Designing a minibinder against a flavin reductase

The surface this binder covers is a stretch of strands and adjoining loops on a flavin reductase from Burkholderiaceae. The 79-residue binder lays its first and third helices against it. Every structure and outcome here is computed, and none rests on a binding measurement.

Target sequence: MARIGAAVNIITTTTPSGDVGMTVSAVCSVTDDPATVLVCIGRSSRQYGHFSTAGIICVNVLSHEHEVLAPIFAGKGDIQMNERFTYGEWIRLVTGAPVLATATASLDCTVDRSVDIGTHTVFFCAVQGIHLGSSGSGLVYHGRAYHRLP

Starting binder: GSSSSSSSSSRRRERDEENLERALALFVEIMQLLEEGGSQREINRLLAQLEEEYEEAKDNGSKFADIIRAMIAYLRAQM

In silico complex, binder last:
């Protein structure tokens, strides 16, 4: 297989001035007691400061149905942050961060610690709540779909 | 004893944290290459280095060994 790619996520948080989100690929689940996920954010990102100070991060795992949403949260079209959130159905779980209702899975987290690595910061995020989307999780765990996405 | 454990524990903690930081740097670099559509040869080279960091963590009994293993498993699933 010559194709190389990474899973796509939208990470979200909230601030006194409103909700913030950005599309990222560097997200990794590393432990399940306590449940912890790593999130890597480039320090040159416009949204970095919001994530580094908020203390909460929700990881929204995307599927093929989010092909329009992912570019918007990556900055395509120069759409203002508050308008970006009109392109999806967003709910809240436990931290107050926006949660994408249609995500394959959403991991609503608090930040335990962070480590600066080169141009990036790696956030260690403790999972406080999970939301599972109805359309993605069942199909993903069927043998045929899962085997085609190693 | 606690005094002996305290001194050797501090050096082990620093060693294990440095091992984790090297692993994190490799993880970030590989993720960037995957995102860019970078060379599979370069990704494989870096992944081999990350596997060496995992073996070091295992050999040292590092509490970070499971995290490094999870990084490797995650990266392989992206390929």

Swaps always name binder residues. Each variant is made from, and compared with, the current lead, initially the starting binder.

What does Tyr74Glu, in helix 3, do to predicted affinity?

Result: It raises it greatly, and the variant becomes the lead. Tyrosine lies against target Val27 and Cys28 and hydrogen-bonds to the Val27 backbone; glutamate keeps only Cys28. Binder Val28 gains target Cys40 and binder Gln78 gains target Ala6, while binder Glu35 loses its hydrogen bond to target Ser25. Removing the ring may let the helices settle better.

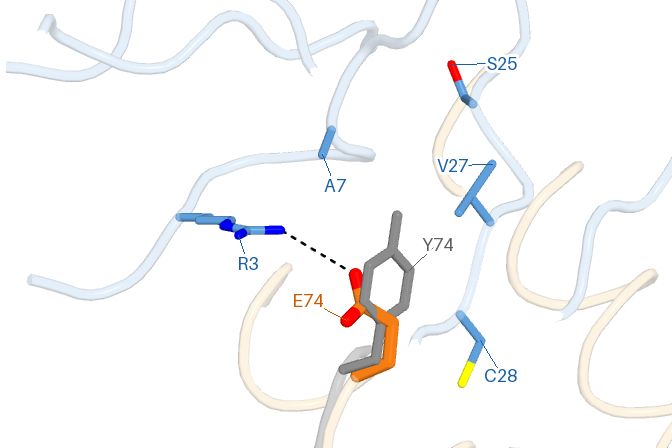
Tyr74Glu near target Val27 and Cys28, with the old side chain gray, the new one orange and target residues blue. Only one of the repeated predictions is pictured each time, with dashes for its possible hydrogen bonds; some don't hold up in repeat predictions, and the text doesn't count them.

If we swap in Glu35Tyr, in helix 1, is the binder predicted to hold on differently?

Result: Yes, much more weakly. Glutamate touches target Ser25 and Tyr141, and its backbone hydrogen-bonds with those of Gly143 and Arg144. Tyrosine retains only Tyr141 and Arg144, suggesting that a bulky ring fits this polar spot poorly.

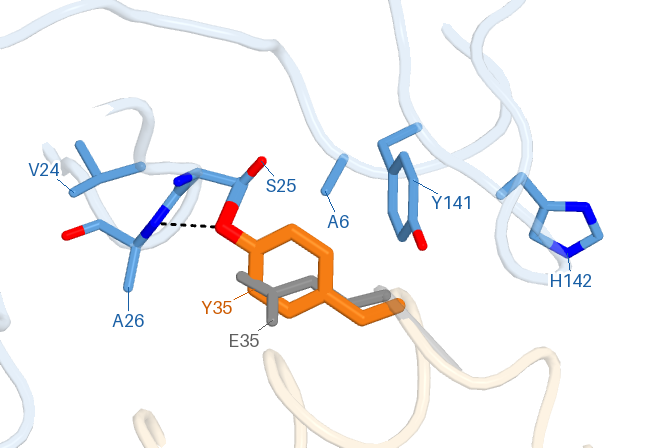
Glu35Tyr near target Ser25 and Tyr141.

Is it correct that Phe27Met, in helix 1, outperforms the current lead in predicted binding?

Result: No, it falls far short. Phenylalanine rests on target Cys28 and Cys40, whereas the methionine variant cannot be placed reliably. A flexible chain probably covers these cysteines less well than a rigid, flat ring.

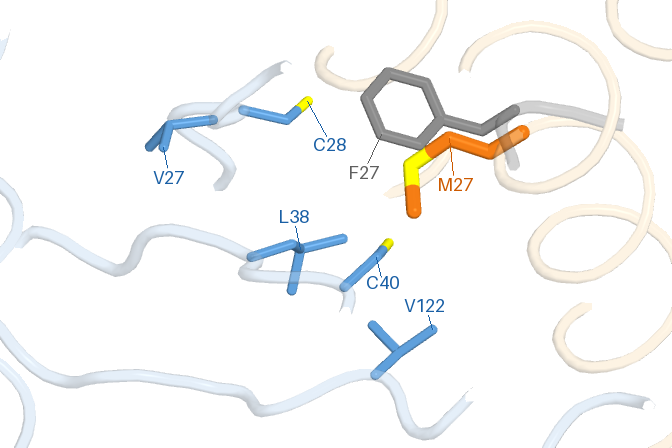
Phe27Met near target Cys28 and Cys40.

Is Gln78Glu, in helix 3, a predicted upgrade?

Result: No, it is a large downgrade. Glutamine hydrogen-bonds to the target backbone at Ala6 and Ala7, and its own backbone bonds with Gly5. With glutamate, no dependable binding arrangement emerges. Burying a charge that cannot donate hydrogen bonds against this loop may be costly.

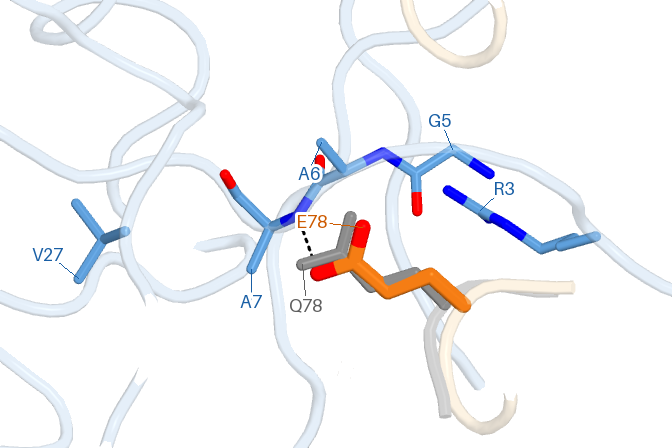
Gln78Glu near target Gly5, Ala6 and Ala7.

How does Gln32Asp+Glu35Asp+Glu74Lys, spanning both helices, affect predicted affinity?

Result: It raises it, giving a new lead. Position 32 grazes target His120 before and after. Asp35 trades glutamate's contacts for a hydrogen bond to target Ser25. Lys74 keeps target Cys28, adds Val27 and hydrogen-bonds to the backbones of Ser25 and Val27, as suits a long chain tipped with a donor. No single swap can take the credit.

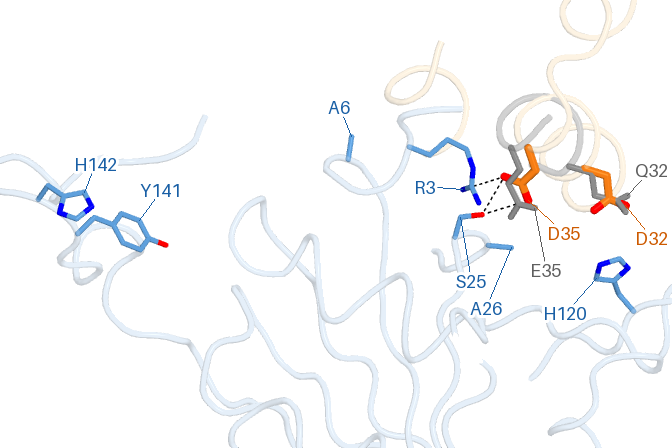
Glu35Asp and Gln32Asp near target Ser25, His120 and Tyr141.

With Asp32Phe+Asp35Asn+Lys74Glu at those same positions, does the modelled hold change?

Result: Yes, it weakens sharply. The variant has no trustworthy placement, leaving the lead's contacts with target His120, Ser25, Val27 and Cys28 in doubt. Glu74 served in an earlier lead, so it seems unlikely to be the whole explanation.

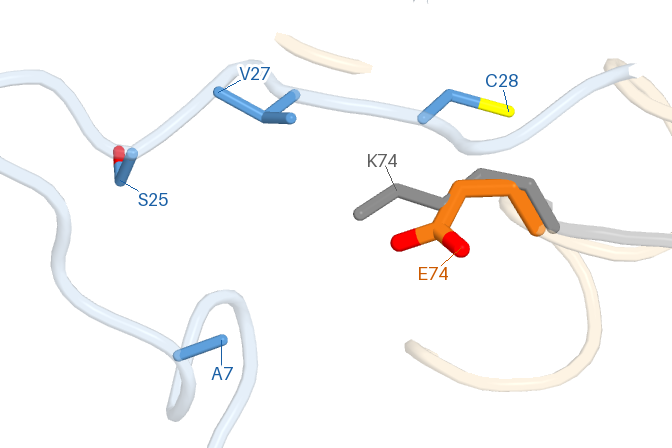
Lys74Glu near target Ser25, Val27 and Cys28.

Would it be accurate to say that Ala70Val, in helix 3, beats the lead in computed binding?

Result: No, it does far worse. Alanine sits against target Val30, and valine touches Cys28 as well. The added contact does not explain the loss, though a branched side chain may crowd a close approach or suit the helix less well.

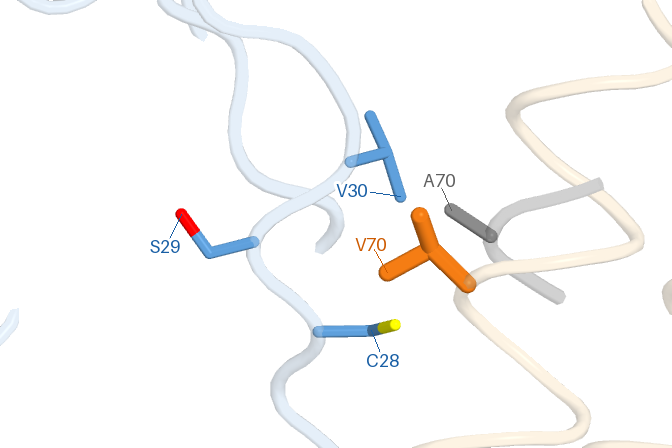
Ala70Val near target Cys28 and Val30.

Is Glu21Met+Leu24Met+Ile67Met, across both helices, an expected upgrade?

Result: No, it is a steep downgrade, with no reliable bound structure. In the lead, Glu21 meets target Val115 and Ile117, Leu24 meets Ile117, Val122 and Phe124, and Ile67 meets Val30. Methionine is nonpolar like this surface, so shape or flexibility may be at fault, but the responsible swap is unclear.

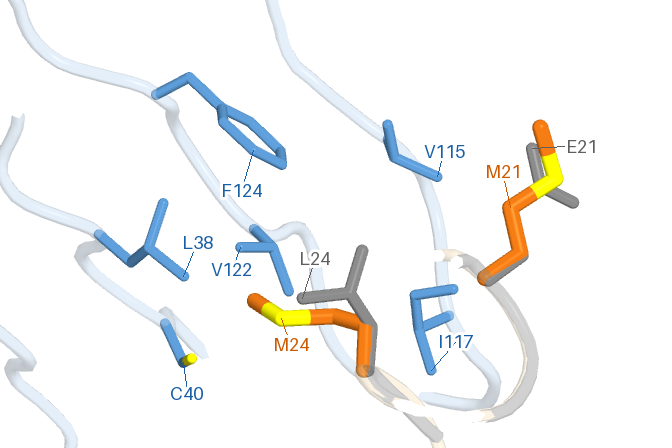
Leu24Met and Glu21Met, laid onto the earlier design's pose, near target Val115, Ile117, Val122 and Phe124.

What happens to predicted affinity with Glu21Leu+Asp35Asn+Lys74Arg, in helices 1 and 3?

Result: It drops. Leu21 only skims target Val115 and Ile117, where glutamate lay snugly. Asn35 preserves the bond to target Ser25. Arg74 keeps lysine's backbone bonds and Cys28 contact but stops nestling against target Val27. Binder Val28 gains target Ile117. Looser packing at 21 or 74 may be the cost.

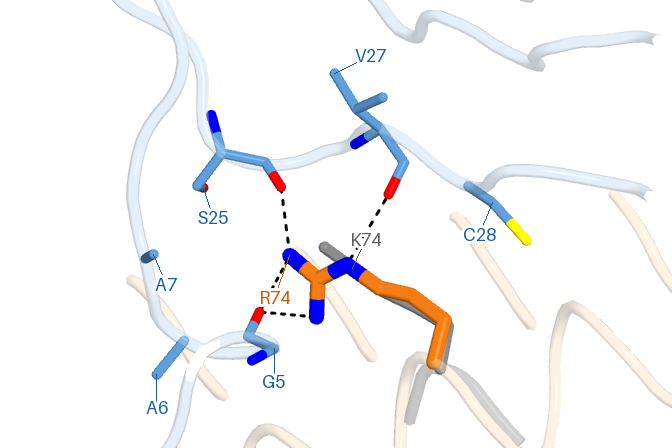
Lys74Arg near target Ser25, Val27 and Cys28.

If we swap in Gln78Ser, near the end of helix 3, is the hold expected to differ?

Result: Not really, and the lead stays. Glutamine lies against target Ala7 in this lead, while the shorter serine just brushes Arg3. Glutamine's contacts thus look dispensable here, which suggests that the earlier glutamate suffered for its charge.

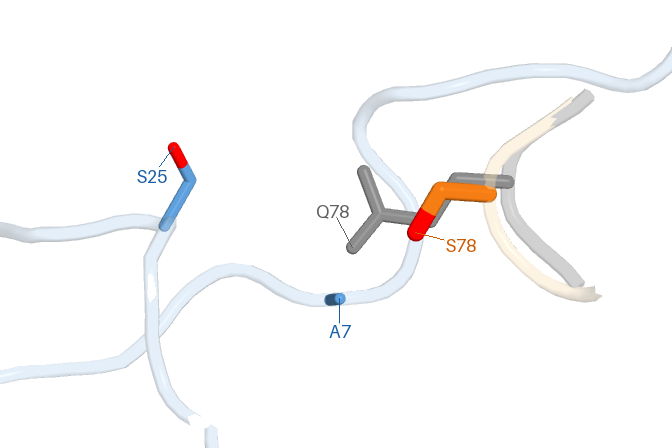
Gln78Ser near target Ala7 and Ser25.

Is it correct that Val28Ile, in helix 1, outperforms the lead in modelled binding?

Result: Yes, and it becomes the lead. Isoleucine keeps valine's contacts with target Cys40 and His120 and also reaches Ile117, probably filling spare nonpolar space. The gain comes although binder Leu24 loses target Phe124 and binder Lys74 loses its bond to target Ser25.

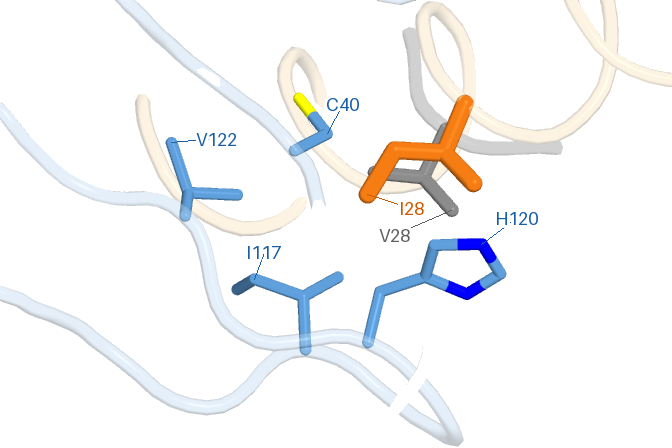
Val28Ile near target Cys40, Ile117 and His120.

Is Met79Leu, at the binder's tail, a predicted upgrade?

Result: No, it is a sideways move and is not kept. Methionine only grazes target Arg3, and leucine makes no lasting contact, so this position seems to contribute little.

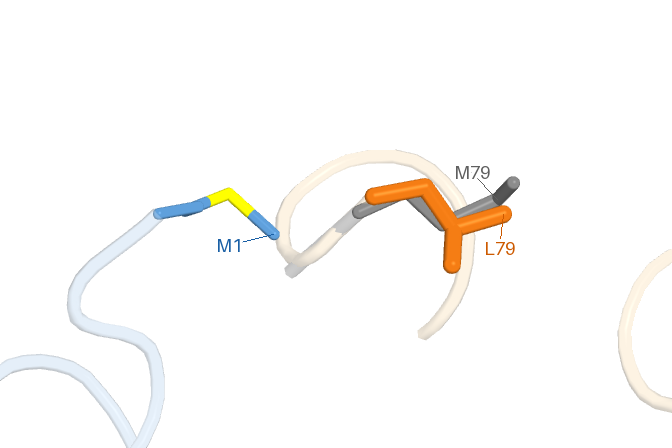
Met79Leu near target Met1, with the old binder laid onto the new pose.

What does Leu20Tyr+Met31Phe+Ala70Arg, across both helices, do to computed affinity?

Result: It lowers it greatly, and the binder's placement becomes uncertain. In the lead, Leu20 skims target Arg113 and Phe124, Met31 rests on Ser25 and Ala26, and Ala70 meets Val30. Every swap adds bulk. Arg70 is a suspect given the valine result, but its effect is not isolated.

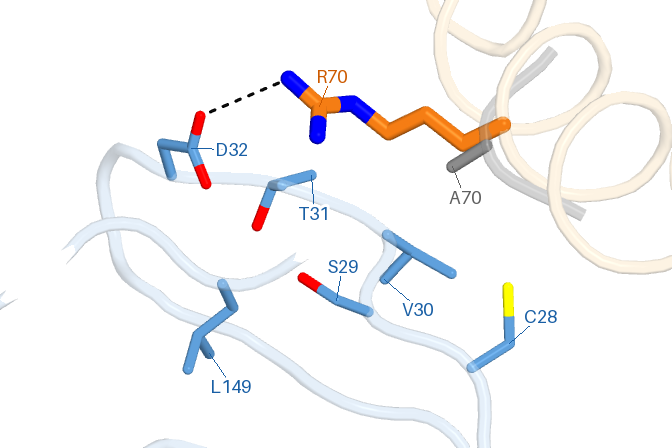
Ala70Arg near target Cys28, Val30 and Asp32.

Does Glu21Gln, in helix 1, change the predicted hold?

Result: Not appreciably, so Glu21 stays. Both side chains lie along target Val115 and Ile117, suggesting that shape counts for more than charge here. A new salt bridge between binder Glu17 and target Arg113 brings no clear benefit.

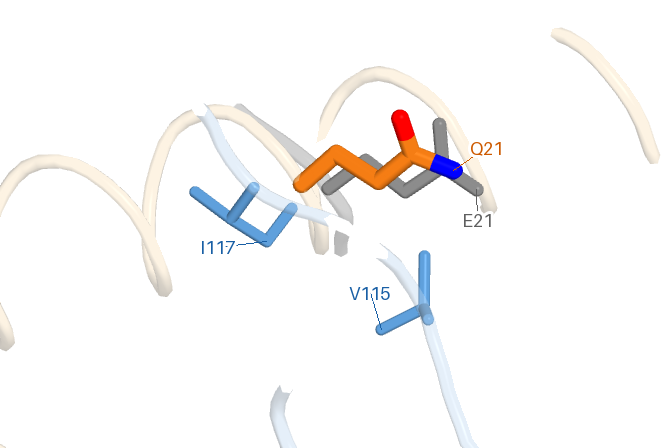
Glu21Gln near target Val115 and Ile117.

Can we say that Ile67Met alone, in helix 3, outperforms the lead in predicted binding?

Result: No, it is on par and is not kept. Methionine retains isoleucine's contact with target Val30 and adds Leu38 and Phe124, to no evident advantage. This tolerance points toward position 21 or 24 as the trouble in the triple methionine variant.

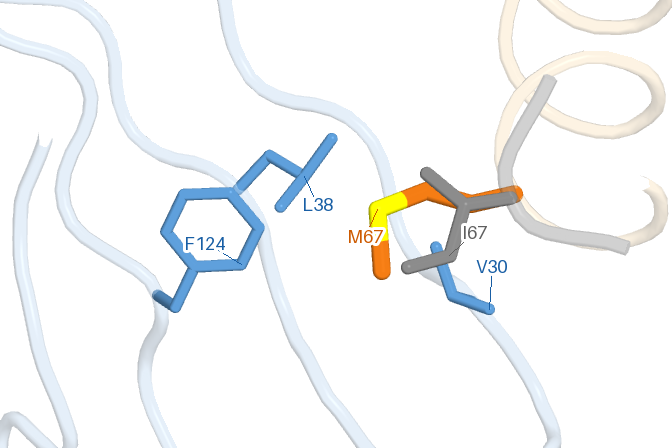
Ile67Met near target Val30, Leu38 and Phe124.

Is Leu24Phe, in helix 1, an expected upgrade?

Result: No, it is a major downgrade. Leucine fits against target Ile117 and Val122, while the phenylalanine variant finds no convincing position. The ring is probably the wrong size or shape for this spot.

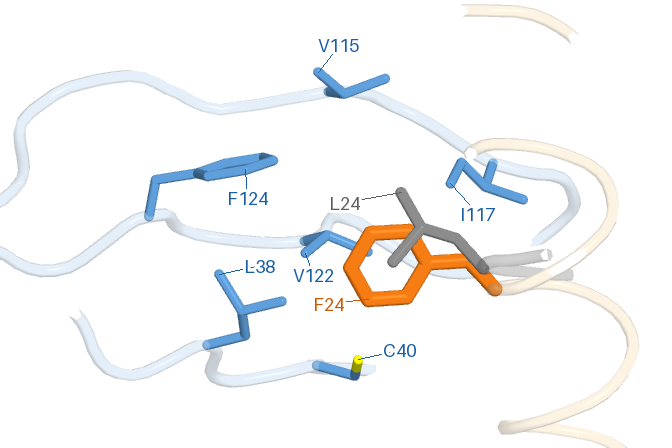
Leu24Phe near target Ile117, Val122 and Phe124.

The best design overall carries Val28Ile+Gln32Asp+Glu35Asp+Tyr74Lys. It is predicted to bind far better than the starting binder, with a confidently modelled interface.

Final binder: GSSSSSSSSSRRRERDEENLERALALFIEIMDLLDEGGSQREINRLLAQLEEEYEEAKDNGSKFADIIRAMIAKLRAQM

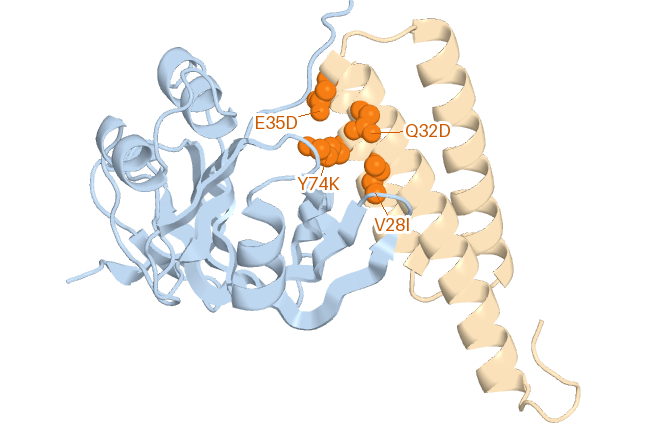
The whole final complex, with the target pale blue, the binder pale orange and side chains that differ from the start as orange spheres.

For this target, the predictions favor a closely fitted nonpolar core from helix 1: leucine at 24 against target Ile117 and Val122, phenylalanine at 27 over Cys28 and Cys40, and isoleucine at 28 against Cys40, Ile117 and His120. Met31, never varied alone, covers target Ser25 and Ala26. From helix 3, they favor a small alanine at 70 and either isoleucine or methionine at 67, both facing target Val30.

Around that core, they favor polar side chains: glutamate or glutamine at 21, aspartate at 35 bonding to target Ser25, lysine at 74 reaching the target Val27 backbone, and a neutral glutamine or serine at 78. Asp35 and Lys74 are supported only as a package with Asp32. The predictions argue against rings at 24, 35 and 74, methionine at 27, added bulk at 70 and negative charge at 78. Extra contacts alone do not guarantee better predicted binding.